Antibody Fv design against a DUF7718 domain-containing protein

The target was a DUF7718 domain-containing protein from a Chloroflexota bacterium, or possibly one domain of it: MRHVEFRRLLEDNIALRVEFDSERGRIIHFVAQLECQFDDDETWIAVVRYDTAHGYAHRDTMHPHQREEKTRMTMQDYNEAFTMAVNDIVGRRREYYRRYETWLKK

The starting Fv, numbered sequentially along each chain, was: VH: EVQLQQSGADLVKPGASVKLSCTASGFTDNDYFMHWVKQRPEQGLEWIGRIYIGSGRTKYDPKFQGKATITTDTSSNTAYLQLSSLTSEDTAVYYCASLGELPAPGFAYWGQGTSVTVSS VL: DIQMTQSPASLSASVGETVTITCRASGNIINNLAWYQQKQGKSPQLLVYSTDNLADGVPSRFSGSGSGTQYSLKINSLQPEDFGSYYCQHGDIQRYTFGGGTKLEIK

In silico complex, binder last:
């Protein structure tokens, strides 16, 4: 079993965190998470997380004042789900940033 | 493909300033970082800092705060490293570097290096 | 503030030998380690990221390993083009720290 884990900056206040376990090129578990810094706070806050907790791929939408919202992904293949998760985070990072920022202000 | 081209070697006097350039090609937009790395003769590598090209925002290693200033000119795809109040400790090769293809980390692209010599 | 201690500082080996270079962190760096090769007069080149992932185009005779505070780069069956300097690097997206380097010379 192979384990991969890293973080990478997408912008000066937006980062991608990746973790996955794989066997023979197949992903068994993964996390792909968007992390952001807001205003002058140097704390990194999870904003969106894709993971395979509970035995299926899903997206958690984080909220500063409410419970997270879970959305099940439609694909069953974890390699495909992971690729889609990373592409979504990278492509929509600014949308997710602005949405969370709005929620912080109530 | 990404390529980073740096300015030529400089010979400078103590107390002066120098401004090095790094011109990028192969990026499709301003959504990338440029990093600067110092290598003194027969010594290792030291990270100086970075700039996000899309915003011009910078971050520095504390050791280079006040010594180094990183800027960008997005119209020419060029990042700059200015070194002030030069001493013999600033004699080094300076590299620009950038991250590789998403999502993997690591400095995949490097300029050829610019030699700065501070005469005593 | 994480410091990286790389050993050995220099190493002599023959073509065909297997060598191991080590990198020790002053604190736990959770697999967040890269390796670079620098041939004399050239820019560094990324070999390994996230402890054990080979960069594109890097031969399979290179391998990385480690966890916690102890990390290694192994080069199996050395080739003439493998001689040069090697650096480990820790990066916590906010700051980057390189090891002191290992000069690998032909015996």

All structures and binding outcomes described here were predicted by computation, and none was measured in a laboratory.

The first step changed heavy-chain S to N at position 55 and P to N at position 103. The variant ranked far worse than the start, which remained the running best. Heavy-chain P103, in CDR-H3, had rested against target F6 and V86, while S55 in CDR-H2 only grazed target D12. A polar amide may have suited that hydrophobic patch poorly, but the variant could not be placed reliably, and neither change was tested alone.

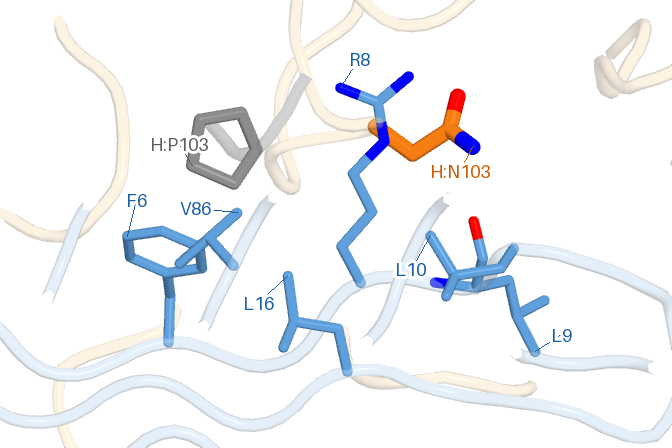
Heavy-chain P (gray) to N (orange) at position 103, overlaid on the earlier pose, with target residues including F6 and V86 in blue. Throughout, dashed lines are the polar contacts of just the one model drawn; the text counts only contacts that most of the models share.

Next came heavy-chain F to V at position 33 and Y to F at position 52, which ranked about level with the running best and were not kept. In CDR-H1, F33 had covered target L9 through D12, whereas the smaller valine made no lasting contact. In CDR-H2, F52 lacked the tyrosine's hydrogen bond to target R94 but now covered that same stretch, perhaps compensating. Heavy-chain R50 traded packing on target L9 for a salt bridge with target D12.

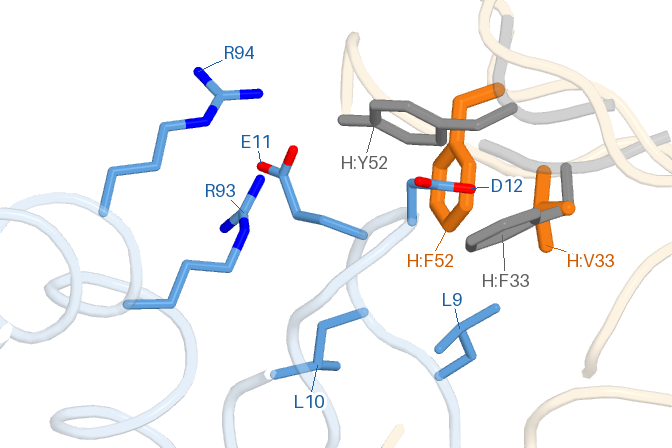
Heavy-chain F to V at position 33 and Y to F at position 52, with target L9 through D12 and R94.

Changing light-chain N to W at position 31 made little difference to the ranking, and the running best stood. This CDR-L1 asparagine had brushed target H3 and E5. The larger tryptophan lay against target E5, F6 and R17, but light-chain Q94 lost its packing on target W44, possibly offsetting the gain.

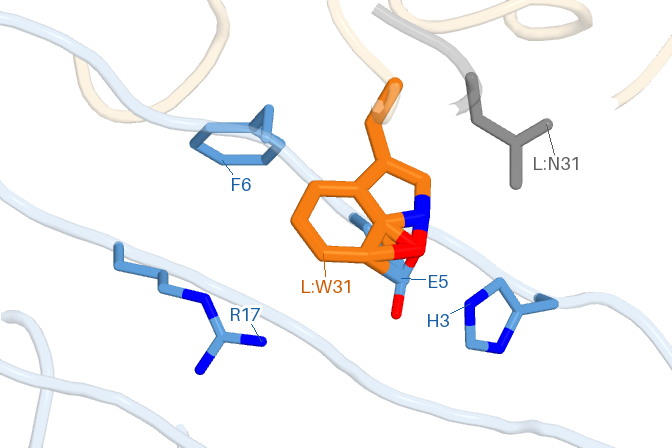
Light-chain N to W at position 31, with target H3, E5, F6 and R17.

Heavy-chain L to Q at position 99, paired with light-chain Q to V at position 94, came out far behind in the prediction and was dropped. Heavy-chain L99 had leaned on target R8, and Q94 in CDR-L3 on target W44. No dependable pose emerged. Leucine may fit the aliphatic stem of the arginine better than glutamine does, though either change could have been responsible.

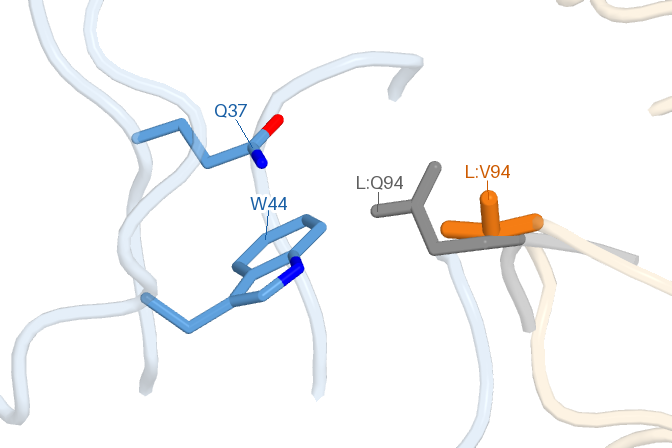
Light-chain Q to V at position 94, overlaid on the earlier pose, with target Q37 and W44.

With heavy-chain F to V at position 33 and L to I at position 102, the design ranked far worse and was set aside. Heavy-chain L102 had contacted target R8 and V90, and the new contacts were uncertain. Isoleucine branches nearer the backbone and may have distorted CDR-H3. Alternatively, heavy-chain V33 may have been tolerable earlier only because F52 accompanied it.

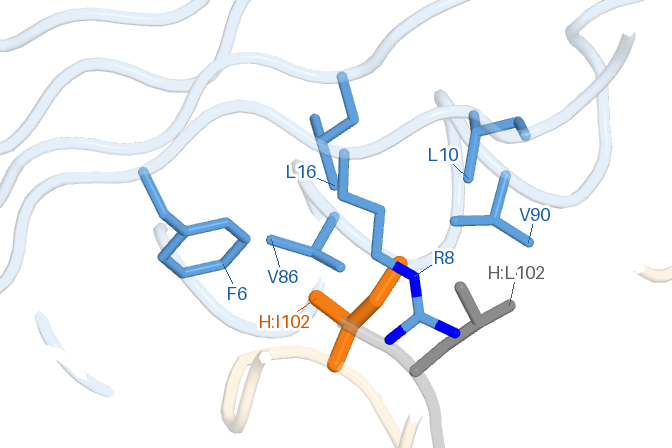
Heavy-chain L to I at position 102, with target F6, R8, L16 and V90.

The following step combined heavy-chain P to Q at position 105 with light-chain N to T at position 53. It ranked better and became the running best. Both positions kept their partners, heavy-chain Q105 lying against target F6 and light-chain T53, in CDR-L2, hydrogen bonding to target R2. Elsewhere, heavy-chain L102 left target V90 and gained F6 and L16, and heavy-chain S55 formed a hydrogen bond to target D12. Heavy-chain E101 lost its backbone hydrogen bond to target R8, and heavy-chain P103 came away from target F6. Removing a proline may have let CDR-H3 settle differently, but the two changes were not separated.

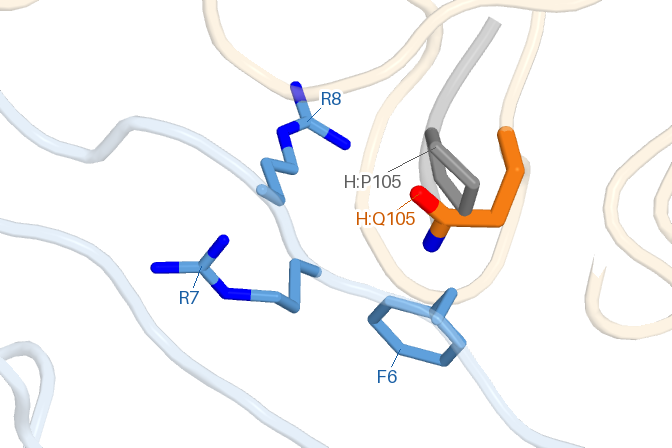
Heavy-chain P to Q at position 105, with target F6, R7 and R8.

Heavy-chain L to F at position 99 and light-chain N to Q at position 32 together fell far behind the running best in the prediction and were discarded. Light-chain N32 had only skimmed target E5 and F6, while heavy-chain L99 had sat beside target R8. Both replacements were larger and could have crowded this target strand, although there was no trustworthy structure to confirm it.

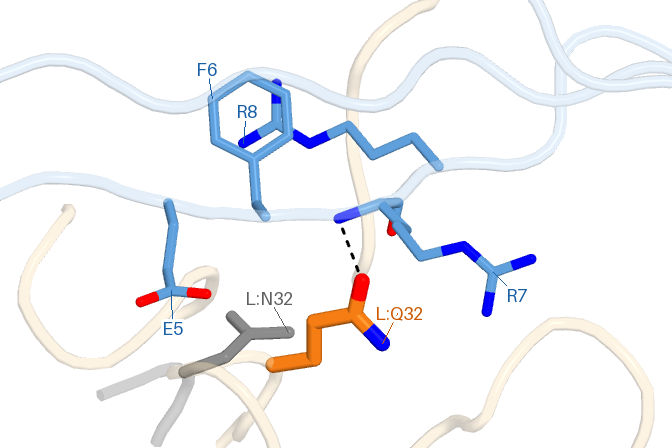
Light-chain N to Q at position 32, with target E5 through R8.

A variant carrying heavy-chain Y to T at position 52 and L to N at position 102 ranked far worse and was not kept. The tyrosine had packed against target E11 and D12, and the leucine against target F6, R8 and L16. The binding arrangement was unresolved, but short polar side chains plausibly could not replace the ring's broad face or the leucine's hydrophobic surface.

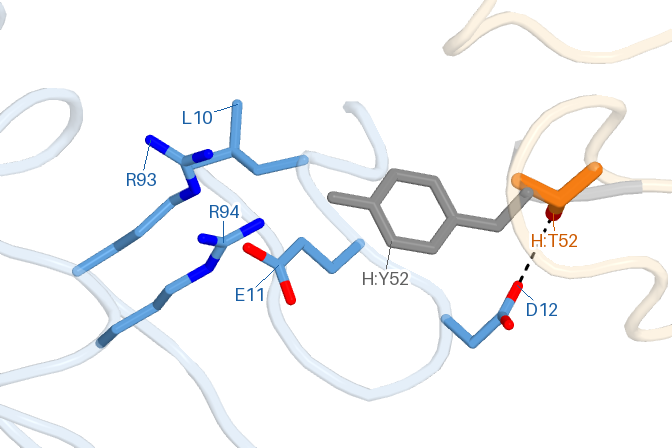
Heavy-chain Y to T at position 52, with target E11, D12, R93 and R94.

Changing heavy-chain F to Y at position 33 and light-chain T to I at position 53 left the design far behind in the prediction, so the running best stayed. Isoleucine could not keep the threonine's side-chain hydrogen bonding, which had involved target R2, and tyrosine added a hydroxyl to a ring already lying against target L9 through D12. Either might have mattered, and the modelled complex was too uncertain to tell.

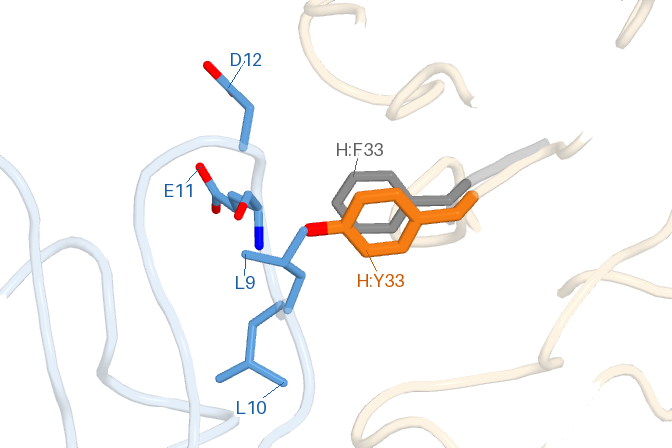
Heavy-chain F to Y at position 33, overlaid on the earlier pose, with target L9 through D12.

Heavy-chain R to K at position 57 and light-chain N to T at position 31 came out ahead in the prediction, and both were carried forward. The lysine, in CDR-H2, still touched target D12 but lacked the arginine's salt bridge. The threonine replaced a glancing contact with a hydrogen bond to the backbone of target E5, and light-chain I30 settled against target F6. A closer fit of CDR-L1 along the strand may have outweighed the lost charge pair.

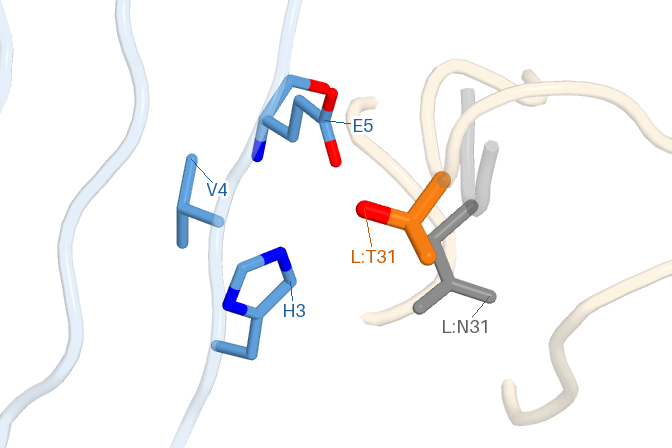
Light-chain N to T at position 31, with target H3, V4 and E5.

The next step changed heavy-chain Y to F at position 52 and A to V at position 104. The pair ranked better and gave the new running best. Heavy-chain F52 stayed against target E11 without the hydrogen bond to target R94, and heavy-chain V104 preserved the alanine's backbone hydrogen bond to target R8. Light-chain I30 lost its contact with target F6. These contacts did not explain the improvement.

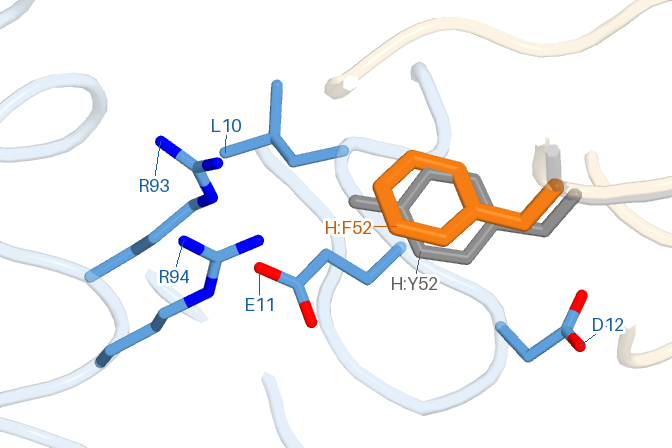
Heavy-chain Y to F at position 52, with target E11, D12 and R94.

On its own, heavy-chain E to P at position 101 ranked about the same and was not adopted. Both residues made only marginal contact with target R8, suggesting that the acidic side chain contributed little. A salt bridge then present between heavy-chain R50 and target D12 disappeared without evident cost.

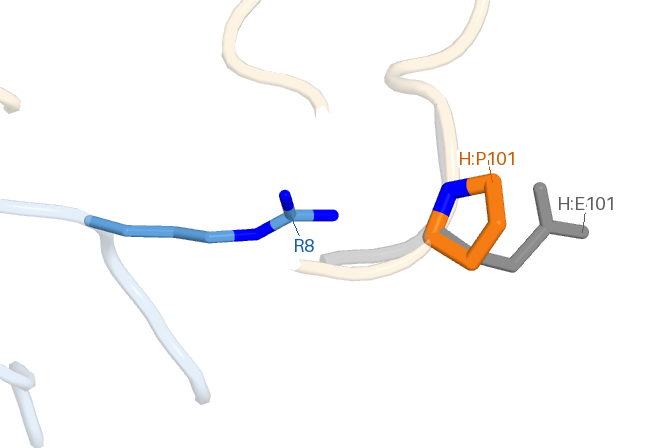
Heavy-chain E to P at position 101, with target R8.

Heavy-chain P to F at position 103 came out ahead in the prediction and joined the running best. By then the proline had no consistent contact, whereas the phenylalanine reached target F6 on the strand and target F82 and V86 on the helix. Heavy-chain E101 and L102 gained backbone hydrogen bonds to target R8, although that leucine stopped packing on target F6 and R8, and light-chain N32 on target F6. This single change accounted for the gain, probably because the ring filled a hydrophobic patch between strand and helix.

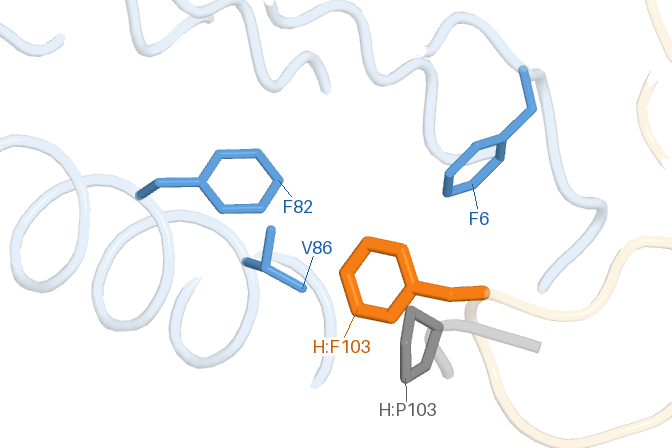
Heavy-chain P to F at position 103, with target F6, F82 and V86.

Heavy-chain E to G at position 101, with light-chain Q to D at position 94, came out roughly even and was not retained. Glycine kept the backbone hydrogen bond to target R8, which needs no side chain. The glutamine had lightly touched target L9, D12, Q37 and W44, and the shorter aspartate brushed only W44. Target D12 switched its salt bridge from heavy-chain R50 to K57, perhaps an even exchange.

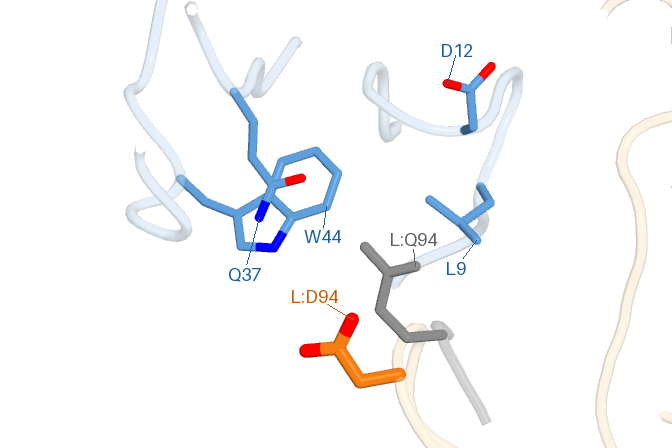
Light-chain Q to D at position 94, with target L9, D12, Q37 and W44.

Light-chain T to R at position 53 ranked about level, leaving the running best unchanged. The threonine had by then only faint contact with target R2. Arginine put a like charge near that residue with no clear penalty, possibly because this edge of the interface was exposed to solvent.

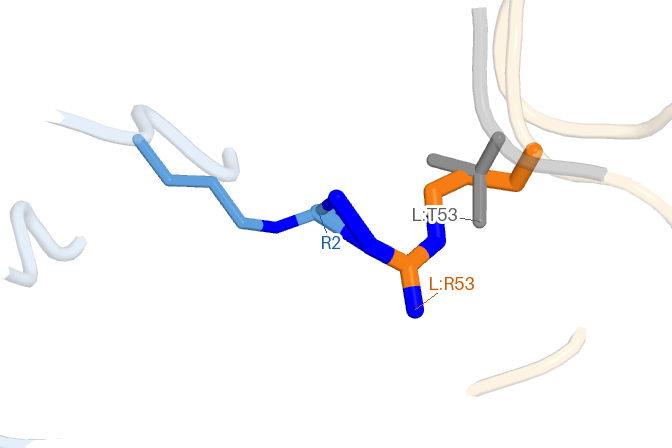
Light-chain T to R at position 53, with target R2.

The best design overall was: VH: EVQLQQSGADLVKPGASVKLSCTASGFTDNDYFMHWVKQRPEQGLEWIGRIFIGSGKTKYDPKFQGKATITTDTSSNTAYLQLSSLTSEDTAVYYCASLGELFVQGFAYWGQGTSVTVSS VL: DIQMTQSPASLSASVGETVTITCRASGNIITNLAWYQQKQGKSPQLLVYSTDTLADGVPSRFSGSGSGTQYSLKINSLQPEDFGSYYCQHGDIQRYTFGGGTKLEIK

It ranked far better than the start, and its interface was predicted with confidence. It carried heavy-chain F52, K57, F103, V104 and Q105, and light-chain T31 and T53.

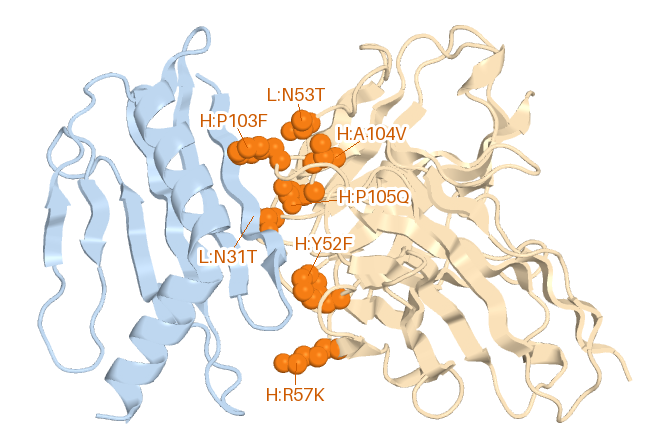
The whole final complex, with the target pale blue, the binder pale orange and side chains that differ from the start as orange spheres.

Overall, the predictions favored a CDR-H3 whose backbone hydrogen bonded to target R8, supported by leucine at heavy-chain position 99 and an aromatic ring at 103 against target F6, F82 and V86. In the preferred design, heavy-chain L102 met target L16, heavy-chain F33 and F52 laid rings around target E11, acidic heavy-chain D31 paired with target R93 and R94, and basic heavy-chain R50 and K57 sat by target D12. Hydrophobic light-chain I93 covered target R7, L9 and W44. Heavy-chain position 101 tolerated very different side chains. The predictions disfavored variants with glutamine or phenylalanine at heavy-chain position 99, isoleucine or asparagine at 102, asparagine at 103, threonine at 52 or tyrosine at 33, although each came with a second change and could not be blamed alone.